Target, flagellar basal-body rod protein FlgC from Nitrospirota: MISAINSSQSGISAGLKRQEVSANNVANISTEGFKKDTIVQNEGSTGGVVVQIEKSSTPGPQFPEANGSLIEGSNVDLAEEAVNQSIAATTFGANLAALKATQQAEKSIIDLFA

Starting minibinder, 67 residues: SSARFDRLVRELTRLFAETGNISPEEIASAGRTFTAAKDRAAAAGNREALEFLKQFLRSMREALENA

Here is the predicted structure of the unmutated complex.
Amino acid sequence: MISAINSSQSGISAGLKRQEVSANNVANISTEGFKKDTIVQNEGSTGGVVVQIEKSSTPGPQFPEANGSLIEGSNVDLAEEAVNQSIAATTFGANLAALKATQQAEKSIIDLFA
Amino acid sequence: SSARFDRLVRELTRLFAETGNISPEEIASAGRTFTAAKDRAAAAGNREALEFLKQFLRSMREALENA
Repeated sequence: MISAINSSQSGISAGLKRQEVSANNVANISTEGFKKDTIVQNEGSTGGVVVQIEKSSTPGPQFPEANGSLIEGSNVDLAEEAVNQSIAATTFGANLAALKATQQAEKSIIDLFA
Repeated sequence: SSARFDRLVRELTRLFAETGNISPEEIASAGRTFTAAKDRAAAAGNREALEFLKQFLRSMREALENA
């Protein structure tokens, strides 16, 4: 039971971190040469979620300037960030519902023995 | 300006704190990160990034309200 609470809390924290990374990526979509951060999410040994952040080295698109030279845009992809947003929102909702259900079950068990 | 955006971030922070055993500091940090991202996109005149960030906050609010 405590392990299920820890798993739900770690999942919420991971979703929050995913959204922070995505927000920063989107804010830098027009920043010259910006390399997006990506999320690697794994299940921890206790059943929780572990998040690792890796910077993508993928080259951004190149655009001409008025003088003919090329500049590198960011490698942020809004379609990818929209997927990340959807995953994070689903993760938030699922883990919050699980946490609420666990807390309500504990209350009901306590009430049964009072 | 962005008072409505900041109010939405505070409301989400409050809802997270009320519905779970989540660190208020983690939630507050996320709120500051989103506000900074919004401010950067606004300073750059990047309307597409601003709309993306607004849609993100709406999705989170819906997830919290339905949880």

All structures and binding outcomes were computed from models of the complex, not measured.

## Variant 1: A63S

With A63S, predicted binding came out about equal to that of the starting sequence, which remained the parent. Binder A63, in helix 3, only grazed target A89 and G93, and serine did the same, so the added hydroxyl seemed to have little to act on. A backbone hydrogen bond from binder A67 to target K100 disappeared at no evident cost.

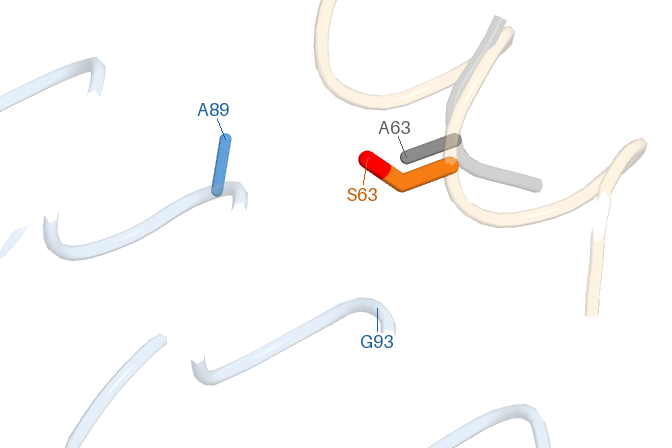
A63S near target A89 and G93, with the old side chain gray, the new one orange and target residues blue. Here and below, any dashes link polar atoms that lie close in one sampled model; the discussion ignores those that don't recur across predictions.

## Variant 2: A37K, E48R, A63R

The short version for A37K, E48R and A63R together: predicted binding was worse. In the parent, binder A37 lay against target A23, binder E48 lay against target L78, and binder A63 skimmed target A89 and G93. The variant could not be placed reliably. Long, positive side chains may have suited these largely nonpolar spots poorly, but no single mutation could be blamed.

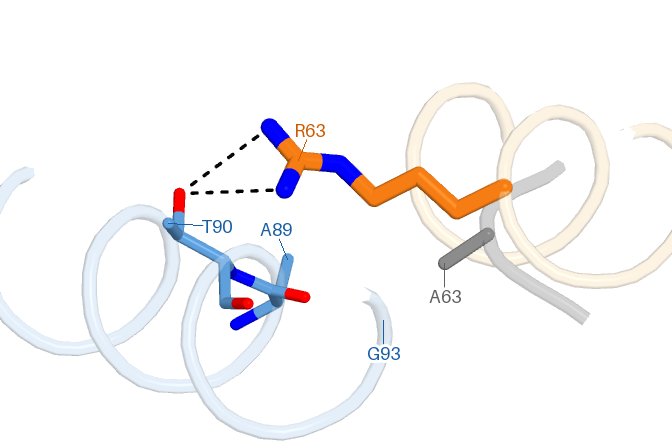
A63R with target A89, T90 and G93.

## Variant 3: F52W

F52W was evaluated for its effect on binding, and the prediction was unfavorable. Binder F52, in helix 3, nestled among target V26, L78, E81, A82 and Q85. With tryptophan, no dependable binding arrangement emerged. The site probably fitted a phenyl ring too closely to accept the larger indole.

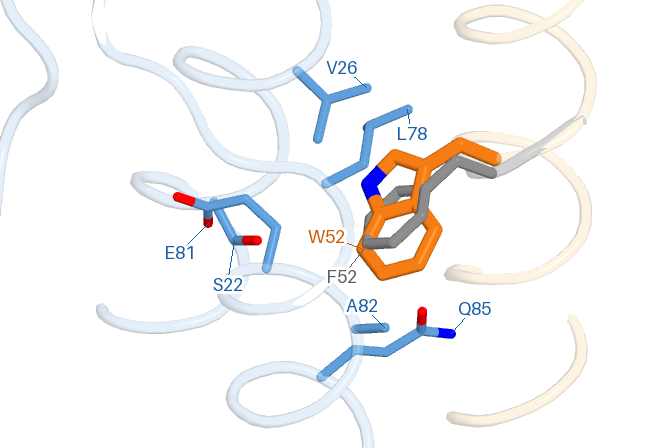
F52W among target V26, L78, E81, A82 and Q85.

## Variant 4: T33K

With T33K, modelled binding came out weaker than for the parent sequence. Binder T33, in helix 2, rested against target E20. Lysine might have been expected to form a salt bridge there, yet the binder's placement became uncertain. A short side chain may have mattered more than a complementary charge.

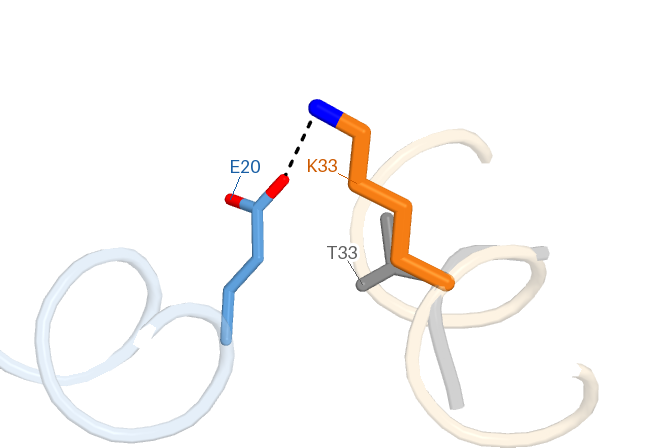
T33K beside target E20.

## Variant 5: F34R

The short version for F34R: weaker binding was predicted. Binder F34, in helix 2, covered target Q19 and A23, whereas the arginine variant gave no trustworthy complex. A plausible cause was the cost of drawing a charged group out of water next to a nonpolar alanine.

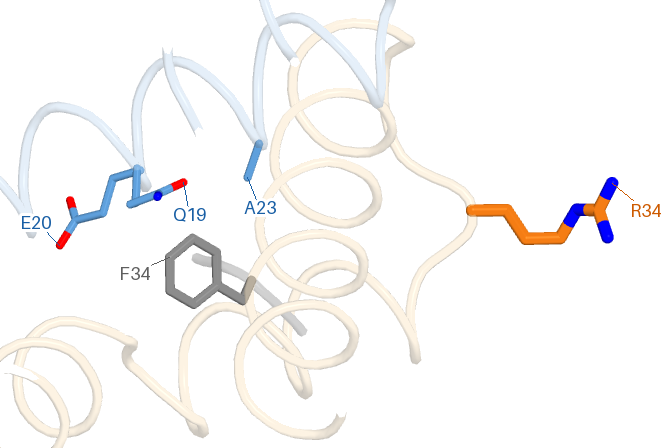
F34R laid onto the parent's pose, with target Q19, E20 and A23.

## Variant 6: T19E

T19E was evaluated, and the computed effect on binding was neutral. Binder T19, in helix 1, leaned on target K100. Glutamate did not pair with that lysine and only brushed target L99 and Q103, which suggested that the original contact contributed little. The mutation was not kept.

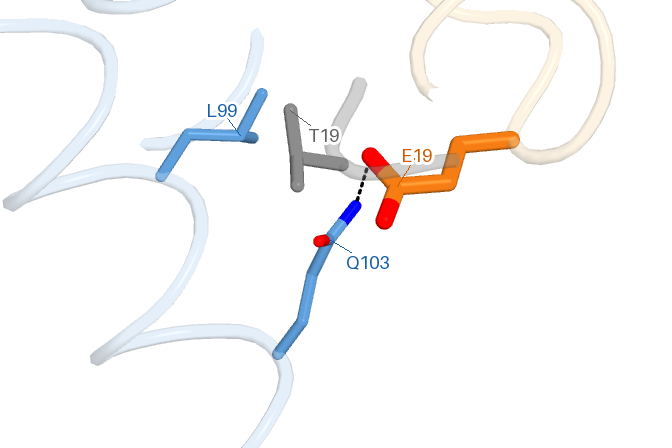
T19E near target L99 and Q103, with the old binder laid onto the new pose.

## Variant 7: F56Y

With F56Y, predicted binding came out level with the parent sequence, which was retained. Both rings at this helix 3 position lay against target Q19 and Q85. These polar neighbors presumably accommodated the hydroxyl without gaining anything from it.

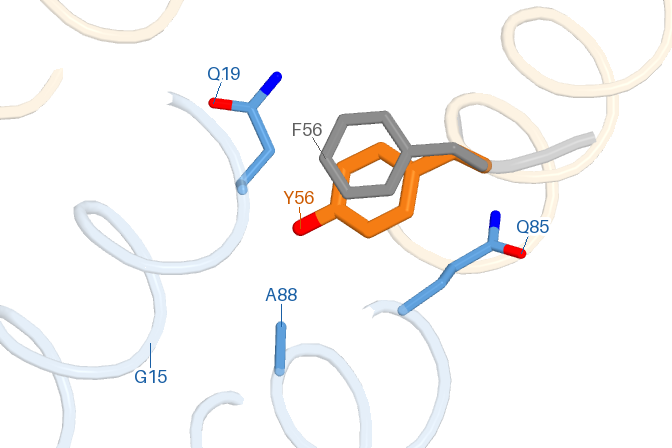
F56Y with target G15, Q19, Q85 and A88.

## Variant 8: R40E

The short version for R40E: binding was expected to worsen. Binder R40, in helix 2, lay along target A27 and N28, and reversing its charge left the complex poorly defined. A carboxylate may have been unwelcome at this patch, although neither contacted residue carried a charge to repel it.

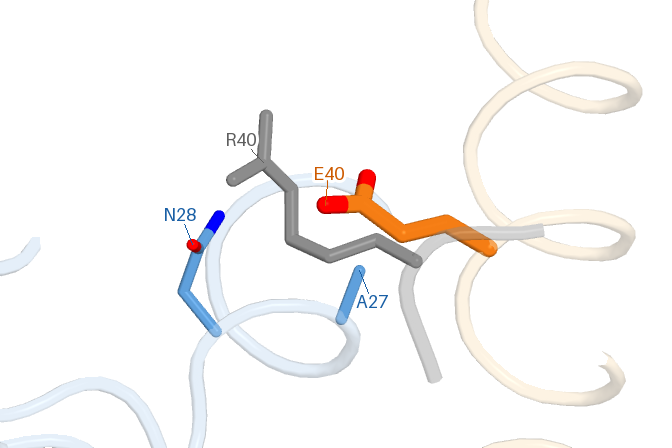
R40E beside target A27 and N28.

## Variant 9: F34Y

F34Y was evaluated, and the prediction was neutral, so the parent stood. Unlike phenylalanine, tyrosine kept no consistent contact with target Q19 or A23. Binder M60 gained contact with target Q19, while binder L64 left target L96. Set beside F34R, this suggested that introducing charge cost more than losing the ring's contacts.

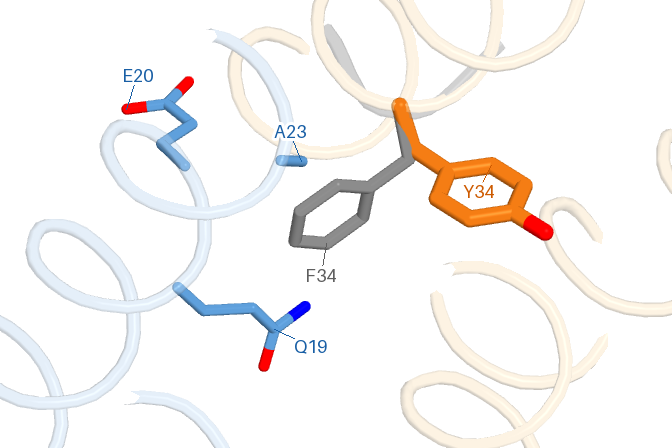
F34Y with target Q19, E20 and A23.

## Variant 10: R40L

With R40L, computed binding came out about equal to that of the parent sequence, and arginine stayed. Leucine held the contact with target A27 but not with target N28. Positive charge thus appeared dispensable, and the R40E result more likely reflected adding an acid than removing a base.

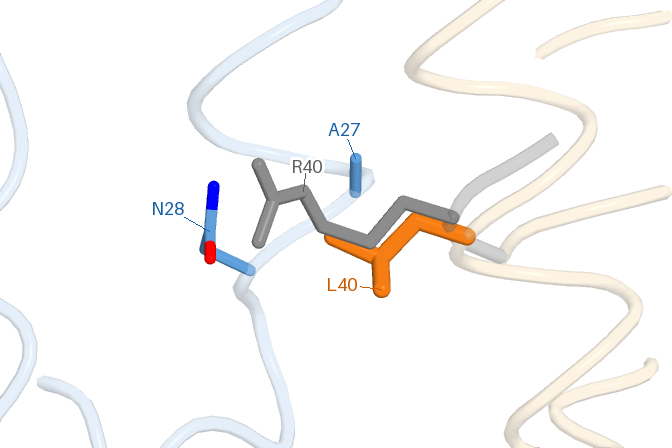
R40L beside target A27 and N28.

## Variant 11: A49W

The short version for A49W: predicted binding fell. The methyl group of binder A49, in helix 3, sat against target V26. The tryptophan variant found no convincing position on the target, probably because so large a ring did not fit where the chains approached closely.

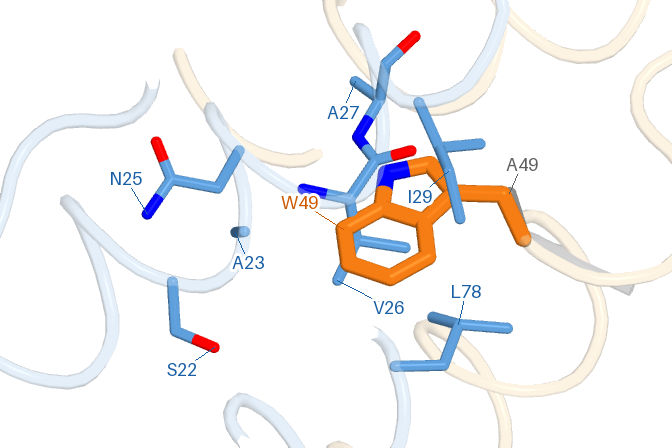
A49W laid onto the parent's pose, with target A23, V26, I29 and L78.

## Variant 12: N21L

N21L was evaluated, and the prediction was strongly favorable. Binder N21, in the loop after helix 1, had made a backbone hydrogen bond to target Q9. Leucine instead settled against target L99. Binder F34 also reached target L16 and binder M60 reached target Q19, while binder A30 lost its backbone hydrogen bond to target E20.

The large gain plausibly came from burying hydrophobic target surface with a nonpolar side chain, which could outweigh hydrogen bonds that compete with water. This variant became the parent sequence.

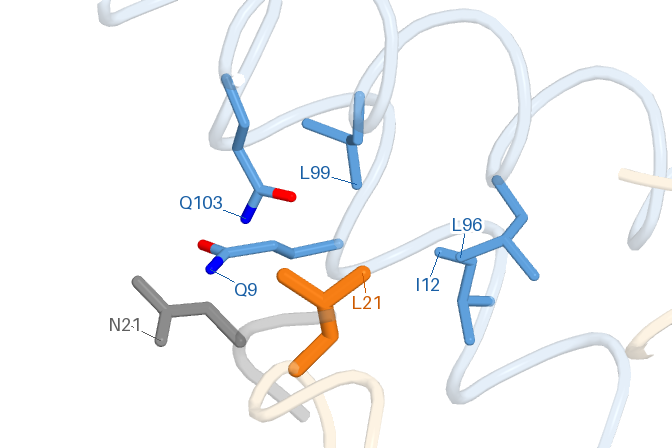
N21L with target Q9, I12, L96, L99 and Q103.

## Variant 13: A67Y

With A67Y, predicted binding came out about equal to that of the new parent. The binder's terminal A67 touched target L96, and tyrosine added packing with target L99 and K100 and a hydrogen bond to target Q103. Other contacts also formed, but binder I22 left target I12, and binder N46 lost its hydrogen bond to target S30. Gains and losses may have cancelled, and the mutation was dropped.

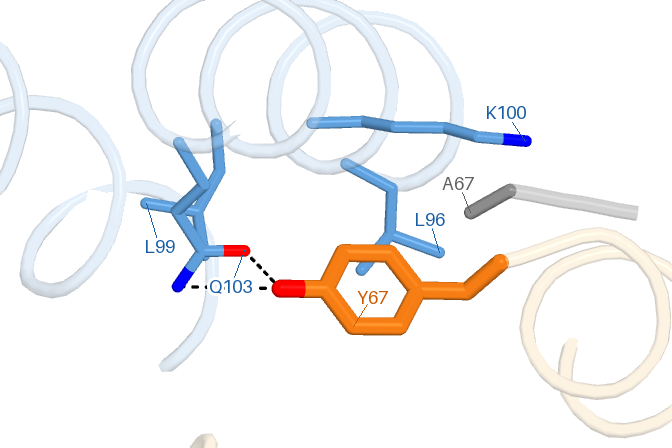
A67Y with target L96, L99, K100 and Q103, the old binder laid onto the new pose.

## Variant 14: L53W

The short version for L53W: far worse binding was predicted. Binder L53, in helix 3, fitted against target A23 and V26. Tryptophan met target Q19, E20 and A23 instead, and the binder shifted. Although binder F52 found new contacts, binder F16, I22 and E26 lost their respective hold on target L16, I12 and S13. The indole seemed to act as a wedge, disturbing even distant parts of the interface.

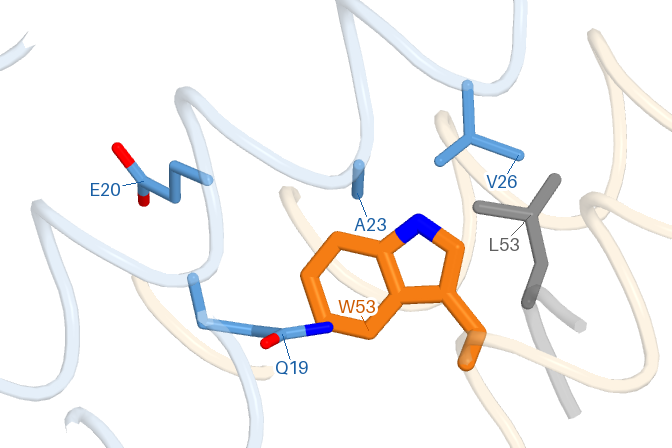
L53W with target Q19, E20, A23 and V26.

## Variant 15: A67W

A67W was evaluated, and the modelled effect on binding was neutral. Where alanine had touched target L96, tryptophan spread over target L96, K100 and Q103, with backbone-mediated hydrogen bonds to L96 and K100. Binder A63 also met target F92. The added contacts did not explain the flat result, though a mobile chain end may profit little from being pinned down. Alanine stayed.

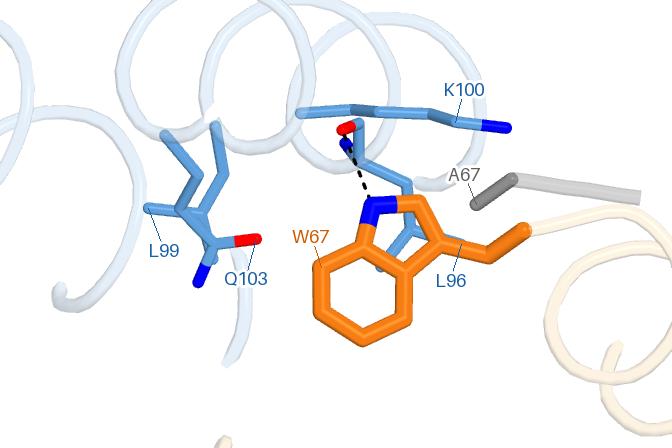
A67W with target L96, L99, K100 and Q103, the old binder laid onto the new pose.

## Variant 16: F16M

With F16M, predicted binding came out stronger than for the parent sequence. Binder F16, in helix 1, had touched target L16 and F92, and methionine kept only L16. Binder L21 now reached target L96, binder I22 met target F92, and binder S29 hydrogen-bonded to target E20, while binder F34 left target L16 and E20. The flexible, still hydrophobic side chain may have let the neighboring loop seat better. F16M was carried forward with N21L.

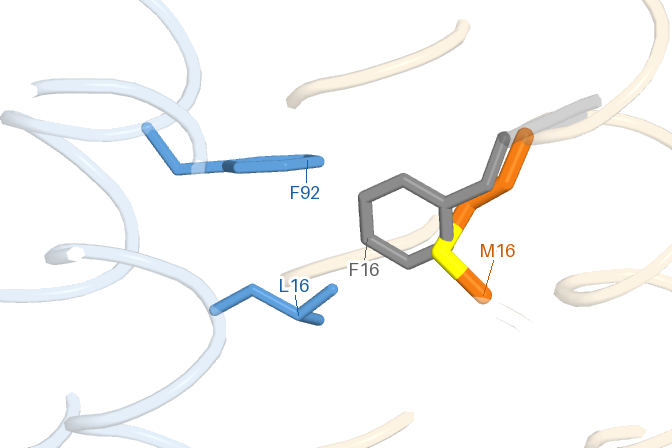
F16M beside target L16 and F92.

## Variant 17: A30L, F56M, S59N

The short version for A30L, F56M and S59N together: better binding was predicted. In helix 2, binder A30 had touched target L16 and E20, whereas leucine touched only E20. In helix 3, binder M56 kept phenylalanine's contacts with target S22, A23 and Q85 and exchanged target V26 for Q19. Binder N59 preserved serine's hydrogen bond to target Q85.

Elsewhere, binder F52 gained contact with target Q85, while binder I22 left target I12 and binder M60 left target F92. Methionine may have followed the surface better than a rigid ring, but no mutation was tested alone, so the credit belonged to the set. All three entered the parent sequence.

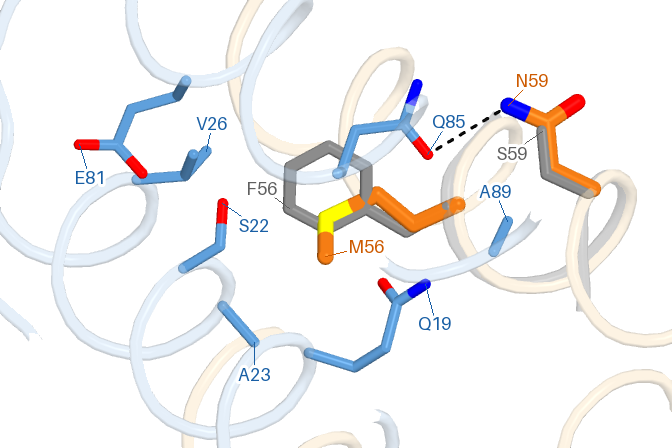
F56M and S59N with target Q19, S22, A23, V26 and Q85.

## Variant 18: R47E

R47E was evaluated, and the prediction was neutral. Neither arginine nor glutamate at this helix 3 position made lasting contact with the target, which probably explained why the charge reversal was tolerated. The parent was unchanged.

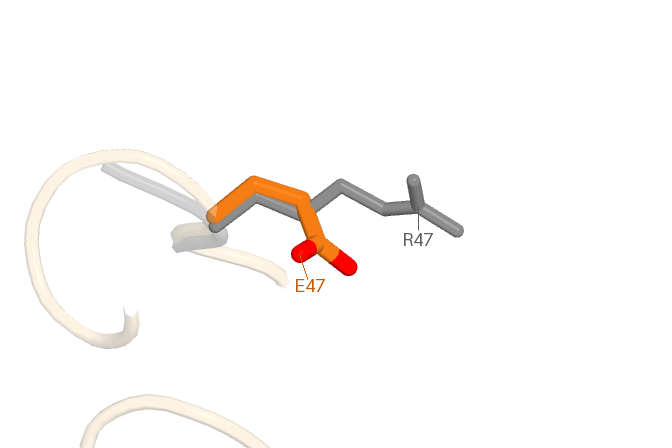
R47E, with no target residue close enough to be drawn.

## Final sequence

The best design was variant 17, which carried F16M, N21L, A30L, F56M and S59N. It was predicted to bind far better than the start, with a confidently modelled interface.

Sequence: SSARFDRLVRELTRLMAETGLISPEEIASLGRTFTAAKDRAAAAGNREALEFLKQMLRNMREALENA

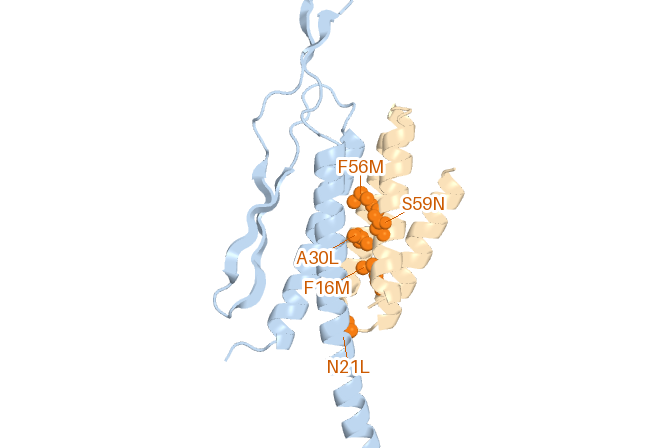
The final complex, with the target pale blue, the binder pale orange and the side chains that differ from the start as orange spheres.

## What the predictions favored

The predictions favored aliphatic side chains facing the hydrophobic surface of target L16, F92, L96 and L99. Leucine at binder position 21 gave the largest gain and methionine surpassed phenylalanine at 16, with binder I22 and L64 also covering this patch.

Around target A23, V26 and L78, fit appeared to matter more than bulk. The binder did better with alanine at 49, phenylalanine at 52 and leucine at 53 than with tryptophan at any of them. Binder position 34 suited an uncharged aromatic ring, and binder L30, M56 and N59 were favored as a group. Polar side chains completed the modelled interface through hydrogen bonds: binder E26 to target S13, binder S29 and T33 to target E20, binder R40 to target N28, binder N46 to target S30, and binder N59 to target Q85.

Besides those tryptophans, the binder mutations to avoid were T33K, F34R, R40E and the combination of A37K, E48R and A63R, all of which added or reversed charge at the interface. Glutamate at binder position 19 or 47 and large aromatics at 67 were tolerated but brought no predicted gain.